# Fitting a minibinder to an SRPBCC family protein

The surface this binder covers is a hydrophobic cleft between the target's strands and helices, edged by loops and charged side chains. The target is an SRPBCC family protein from the Terrabacteria group, and the binder is a three-helix miniprotein of 67 residues. Every structure and binding outcome here comes from computation, not from experiment.

Target sequence: MAHVEKSIEVEKPVDQVYAQWTQFEDFPKFMGNVEEVRQLDDKHLEWKAKVAGTERRWKAEIVEQKPNQVIAWRATTGDKNQGKVEFQPIDGRTMVRLALDYDPPAGIAGEAGDKLVQATPRSVEEDLKRFKQFIEQRPAPTGKWSGEIQSGQVRK

Starting binder: MFLLFLLIEAAVDVSEAKKLDEENPGNEEDRRMYEESRKSFNSIVDNGLDSEELLDLGIAIRKYLFS

Predicted structure:
Amino acid sequence: MAHVEKSIEVEKPVDQVYAQWTQFEDFPKFMGNVEEVRQLDDKHLEWKAKVAGTERRWKAEIVEQKPNQVIAWRATTGDKNQGKVEFQPIDGRTMVRLALDYDPPAGIAGEAGDKLVQATPRSVEEDLKRFKQFIEQRPAPTGKWSGEIQSGQVRK
Amino acid sequence: MFLLFLLIEAAVDVSEAKKLDEENPGNEEDRRMYEESRKSFNSIVDNGLDSEELLDLGIAIRKYLFS
Repeated sequence: MAHVEKSIEVEKPVDQVYAQWTQFEDFPKFMGNVEEVRQLDDKHLEWKAKVAGTERRWKAEIVEQKPNQVIAWRATTGDKNQGKVEFQPIDGRTMVRLALDYDPPAGIAGEAGDKLVQATPRSVEEDLKRFKQFIEQRPAPTGKWSGEIQSGQVRK
Repeated sequence: MFLLFLLIEAAVDVSEAKKLDEENPGNEEDRRMYEESRKSFNSIVDNGLDSEELLDLGIAIRKYLFS
């Protein structure tokens, strides 16, 4: 199980940062290898990525969501991964902290395992940078989801 | 991190297809699935990775799978 945590400071108020993150269907606008995200219901998402002619889909479940504070998810198909993004206001700006837990397939060891340890933090950091660049050049988003999800249960 | 997950998923597909091909020699479908998964994985490593760390990972996985 690999665990990575990275933070980035975004020059926007927490309500705008959180609102943009909950617009999951906007992710293709700043994640070039994500082709489409469909929000299937309040806590289920389907992601489609396409890289070098290879297309993959996976589903994820939001397992915790509190407005302006946290979004946590887990993959429901494919290899196990789970993540959490936390939002903390800092004088009109936002600290975004993203944590990822990834359980690589059995047998990834030796040199490949060493490279996985090196690549995982970089991949998280790059995604945070892309999000920062996108939101800081945009007006305030609309369509903010204001419900709560706790322990896998939607609470409105 | 989506590119990372895509690389790893492609690697798993190769690993699983390789195992089936080896366990069922002469099965044309298992051979075809292995060859297709290998092409897909190699295309990602050769054309789809956008950082040195991801490229190094992809190359290391390829060595592991095909050595």

Each variant is made from the incumbent, the best design so far, and compared with it. Mutations are always in the binder.

## 1. I8→N and E53→Y

Q: Binder I8 rests against target Y102 and P105, while E53 touches target A119 and forms a salt bridge with R122. What do I8→N and E53→Y do?

A: The variant is predicted to bind worse, and no reliable pose emerges. Putting a polar amide at a hydrophobic contact may be costly, though the two mutations cannot be separated.

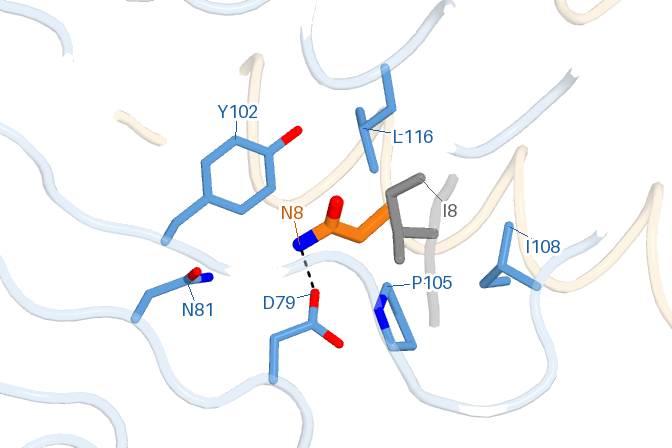
I8→N, with the old side chain gray, the new one orange, and target residues including Y102 and P105 blue. Here and below, any dashes link polar atoms that lie close in one sampled model; the text follows the consensus of the predictions, so the two can differ.

## 2. V12→K

Q: Binder V12 touches target P105. How does V12→K fare?

A: It is a predicted gain and becomes the incumbent. Lysine lies along target D103, P104 and P105, hydrogen-bonds to the D103 backbone and forms a salt bridge with D79. Its long stem and positive tip seem to suit this acidic, proline-rich edge.

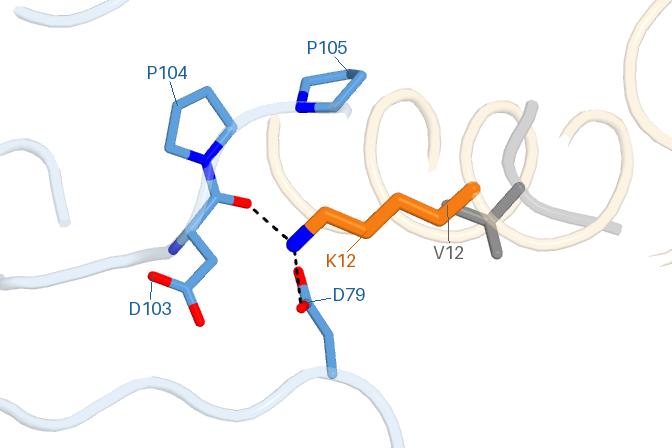
V12→K beside target D79, D103, P104 and P105.

## 3. M1→L, S40→D and A60→N

Q: Binder M1 nestles among target L98, L100, V124 and D127, S40 hydrogen-bonds to target T54, and A60 meets target E111 and A112. What follows from M1→L, S40→D and A60→N?

A: A large predicted loss follows, with no dependable placement of the binder. Branched leucine may fit methionine's pocket poorly, but either of the other mutations could be responsible.

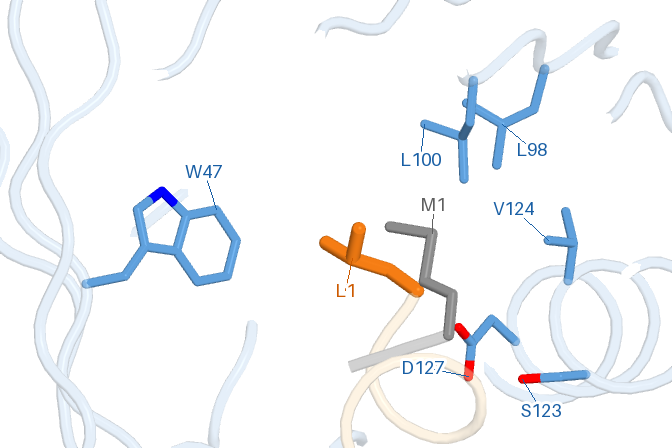
M1→L among target L98, L100, V124 and D127.

## 4. F5→E and L57→N

Q: Binder F5 grazes target D79 and N81, and L57 lies against target K115, L116 and A119. What happens with F5→E and L57→N?

A: The pair underperforms badly in silico, leaving the pose uncertain. Both mutations turn hydrophobic side chains polar, which probably makes them costly to bury, and glutamate may also repel target D79.

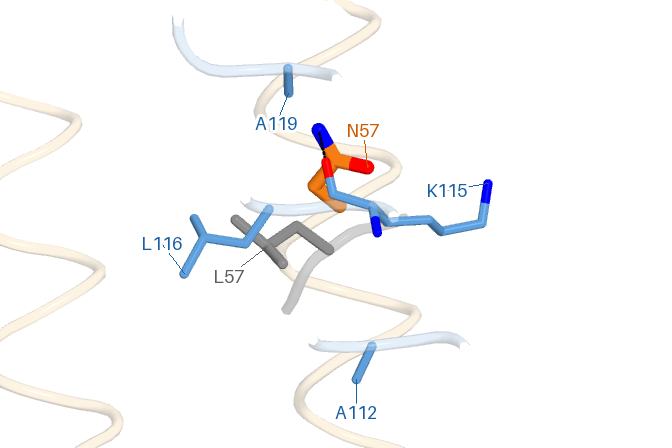
L57→N beside target K115, L116 and A119.

## 5. E9→D

Q: Binder E9 contacts target R56 and D79, hydrogen-bonding to the latter's backbone. Does E9→D matter?

A: It is predicted to be harmless, but the incumbent stays. The shorter acid trades those contacts for a salt bridge with R56, apparently an even exchange.

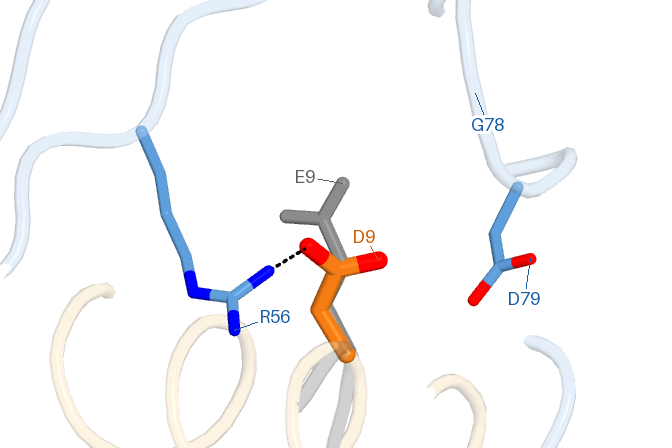
E9→D near target R56 and D79.

## 6. M1→R and K12→M

Q: Binder M1 occupies the pocket by target L98 and L100, while K12 engages target D79 and the D103 loop. What comes of M1→R and K12→M?

A: This variant is predicted to bind far worse, and its contacts cannot be assigned. Arginine would bring charge into a largely hydrophobic pocket, while methionine lacks lysine's charged tip. Either could contribute.

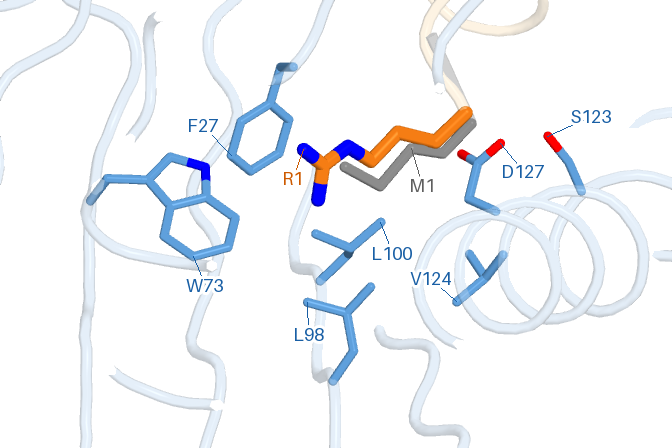
M1→R among target F27, L98, L100 and V124.

## 7. K12→H and I44→Y

Q: Binder K12 reaches target D79 and D103, and I44 leans on target V51. How do K12→H and I44→Y compare?

A: They underperform in silico and yield no trustworthy pose. Histidine is shorter than lysine and mostly neutral, so it may miss those partners, while tyrosine may crowd V51.

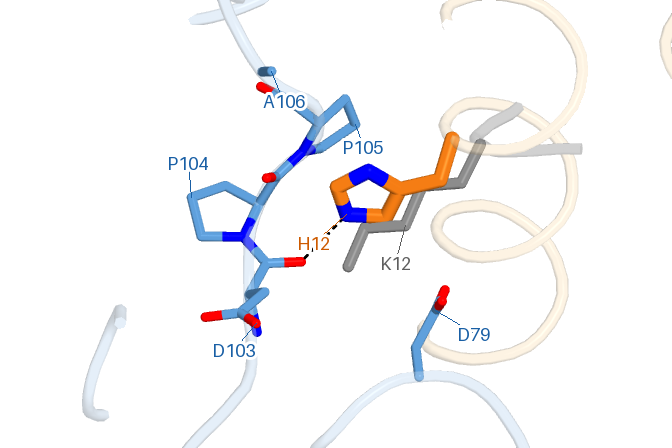
K12→H near target D79, D103 and P105.

## 8. K12→Y and S43→N

Q: Binder K12 and S43 hydrogen-bond to the target backbone at D103 and A52, respectively. What about K12→Y with S43→N?

A: The result is a predicted loss, with the binding geometry unresolved. Both bonds may depend on side-chain reach, though neither mutation is tested alone.

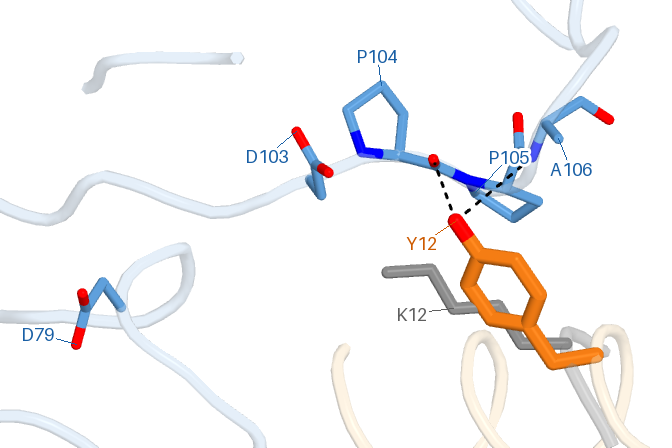
K12→Y near target D79, D103 and P105.

## 9. E9→S and S15→Q

Q: Binder E9 sits against target R56 and D79, whereas S15 has no steady partner. What is the effect of E9→S and S15→Q?

A: The variant outperforms the incumbent in silico, and both mutations carry forward. S9 only brushes its neighbours, but Q15 reaches target P105 and A106 and hydrogen-bonds to the A106 backbone. That added grip may help, as may removing an acid beside D79.

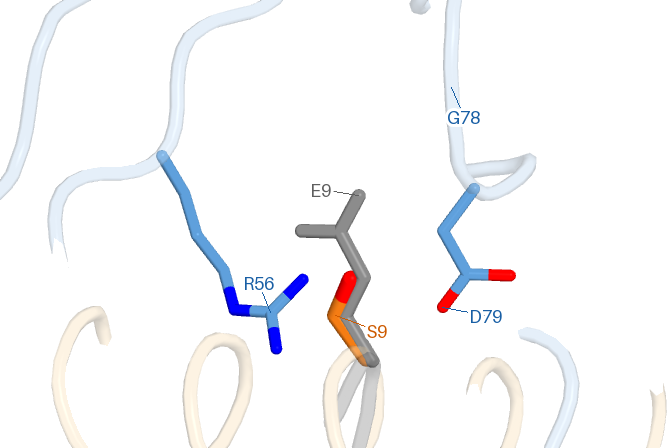
E9→S near target R56 and D79.

## 10. A10→G, A11→P and K12→E

Q: Binder A10 and A11 skim target R56 and P105, respectively, and K12 pairs with target D79. Where do A10→G, A11→P and K12→E lead?

A: Together they are predicted to be very harmful, and no convincing complex results. Glycine and proline probably destabilize the first helix, and the charge reversal would set an acid against D79.

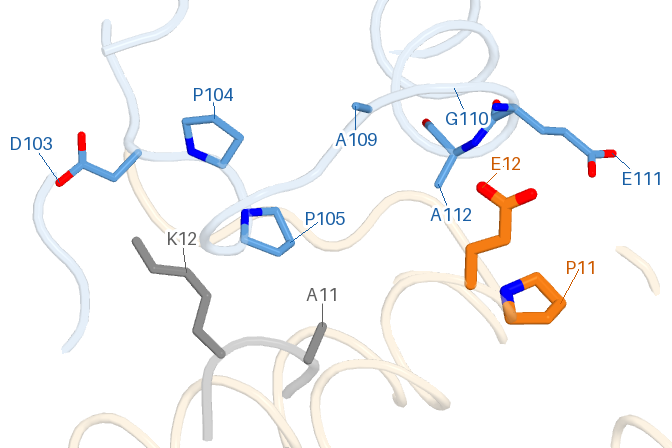
K12→E and A11→P, overlaid on the earlier design's pose, with target D103, P104 and P105.

## 11. S40→N

Q: Binder S40 hydrogen-bonds to target T54 and R56. What does S40→N change?

A: Predicted binding is about the same, so the mutation is not kept. Asparagine rests on T54 without either bond, suggesting that they contribute little.

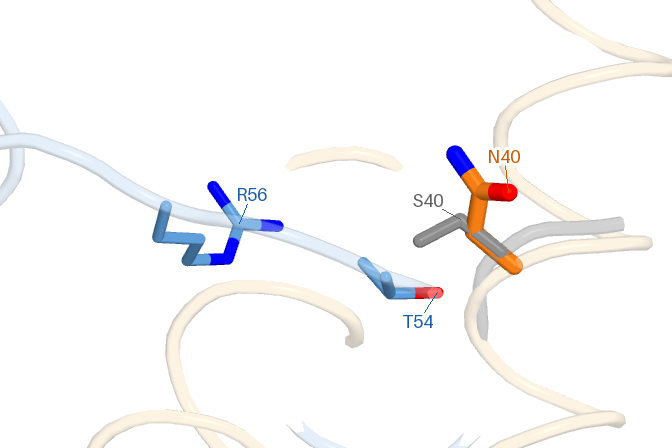
S40→N beside target T54 and R56.

## 12. I61→T

Q: Binder I61 makes only glancing contact with target I108 and A112. How does I61→T do?

A: It is neutral in silico, and the incumbent stands. Threonine touches the same residues just as lightly, so this position probably bears little load.

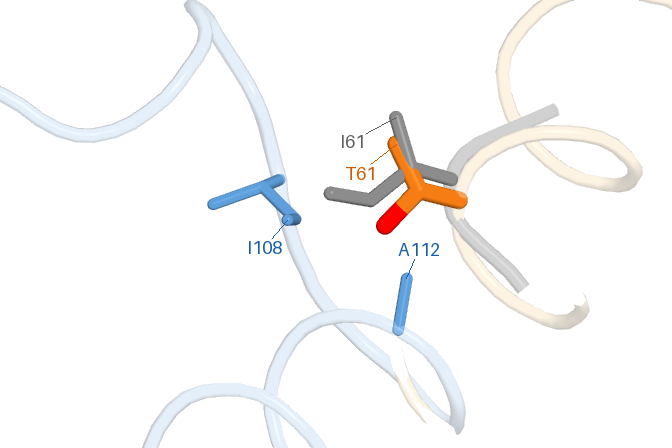
I61→T near target I108 and A112.

## 13. A11→R, S40→P and K63→E

Q: Binder A11 brushes target P105, S40 bonds to target T54 and R56, and K63 grazes target E111. What results from A11→R, S40→P and K63→E?

A: The predicted loss is large, and the binder cannot be placed reliably. Proline may distort the second helix, arginine may crowd the target loop, and glutamate may repel E111.

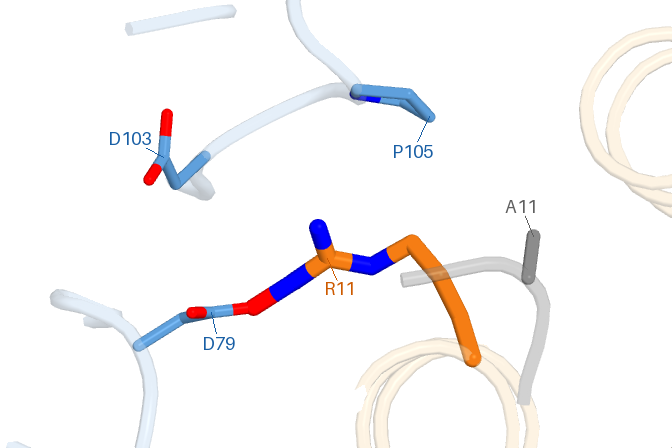
A11→R near target D79, D103 and P105.

## 14. S9→N

Q: Binder S9 lies just within reach of target R56 and D79. Does S9→N make a difference?

A: The prediction hardly moves, and serine stays. Asparagine settles against R56, a closer contact that apparently adds little.

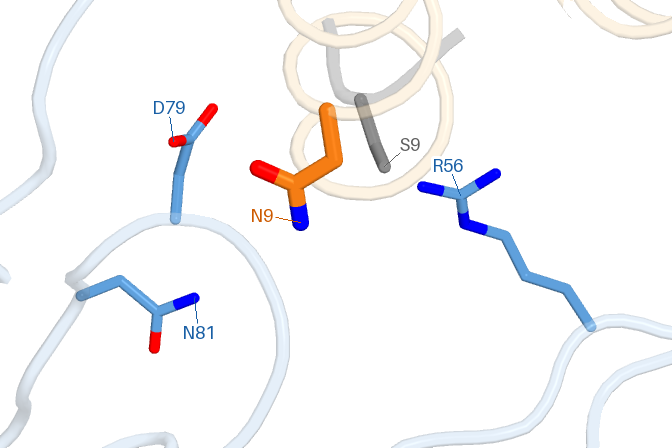
S9→N near target R56, D79 and N81.

## 15. L6→I and A10→K

Q: Binder L6 covers target A49, V51 and R56, and A10 lightly touches R56. What do L6→I and A10→K bring?

A: The pair is predicted to be harmless but is not adopted. I6 retains A49 and V51, while K10 meets target T54 and the similarly charged R56. Elsewhere, binder A60 gains target K115, but I8 loses target Y102 and K12 loses its bridge to target D79. These shifts may cancel.

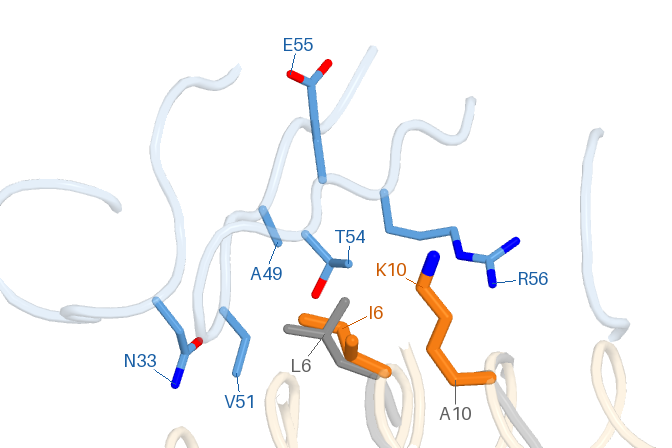
L6→I and A10→K beside target A49, V51, T54 and R56.

## 16. F5→M, L6→T and E53→S

Q: Binder F5 now presses on target L100 and Y102, L6 on target A49, V51 and R56, and E53 on target A119 and R122. How do F5→M, L6→T and E53→S fare?

A: The variant is predicted to bind better and becomes the incumbent. M5 contacts target N81 and Y102, T6 keeps V51 and R56, and S53 keeps A119 but gives up the R122 salt bridge. Binder L4 also reaches Y102. Flexible methionine may let the helix seat better, but the contacts do not clearly explain the gain.

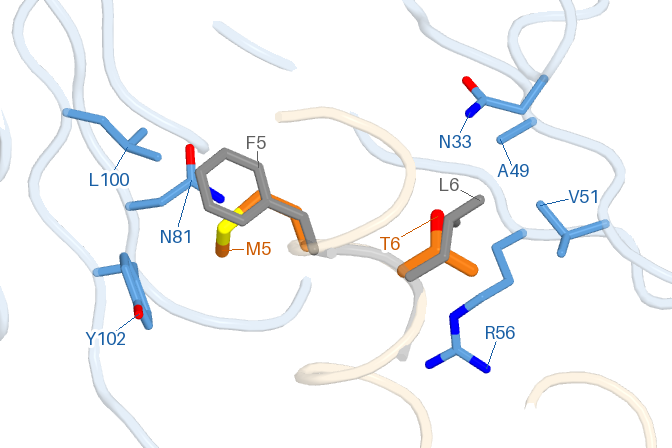
L6→T and F5→M among target V51, R56, N81 and Y102.

## 17. E16→R, S40→N and Y64→M

Q: Binder E16 has no steady partner, S40 bonds to target T54, and Y64 touches target G107 and I108 while bonding to the A106 and G107 backbone. What happens with E16→R, S40→N and Y64→M?

A: The combination is predicted to be helpful and is kept. R16 forms a salt bridge with target D79, N40 rests on T54, and M64 on I108. Binder S9 and A11 settle against target R56 and P105, although binder D13 now lies near the similarly charged D79. The new bridge is a plausible cause, since S40→N alone was neutral earlier, but M64 may share the credit.

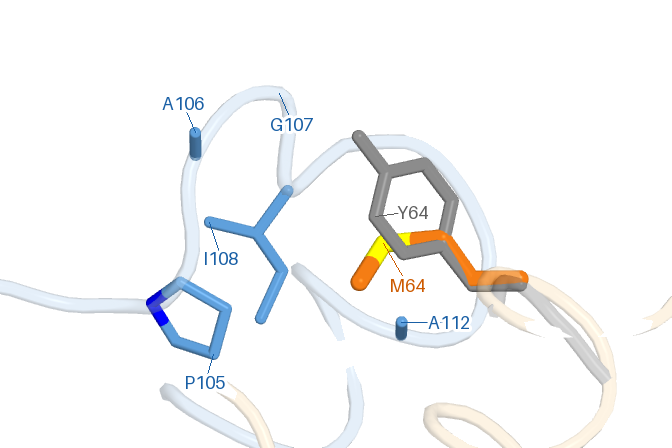
Y64→M beside target A106, G107 and I108.

## The resulting design

Variant 17 is the overall best and is predicted to bind far better than the start, with a confidently modelled interface. It carries F5→M, L6→T, E9→S, V12→K, S15→Q, E16→R, S40→N, E53→S and Y64→M.

Final binder: MFLLMTLISAAKDVQRAKKLDEENPGNEEDRRMYEESRKNFNSIVDNGLDSESLLDLGIAIRKMLFS

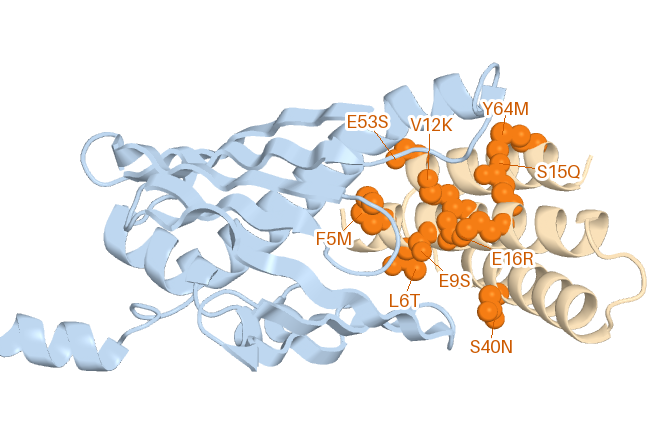
The final complex, with the target pale blue, the binder pale orange, and side chains that differ from the start as orange spheres.

## What this target wants

The predictions favor a hydrophobic binder N-terminus lodged in the cleft. M1 sits by target L98, L100 and V124, with backbone hydrogen bonds to S123 and D127. F2, never mutated, meets target F27, M31, V34, W47 and W58, while binder L4, M5 and I8 gather around target Y102. On the third helix, nonpolar L57, A60 and M64 cover the target stretch from I108 to A119.

At the rim, the predictions favor long polar or positive side chains facing target D79 and the loop from D103 to A106. Lysine at binder position 12 has the clearest support, while Q15 and R16 arrive alongside other mutations. Positions 6, 9, 40 and 61 accept modest changes, and the salt bridge from position 53 appears dispensable.

The warnings all come from combined mutations, so they are less certain. The predictions argue against replacing M1 or K12, putting charged or strongly polar groups at positions 5, 8 and 57, and introducing proline into the helices.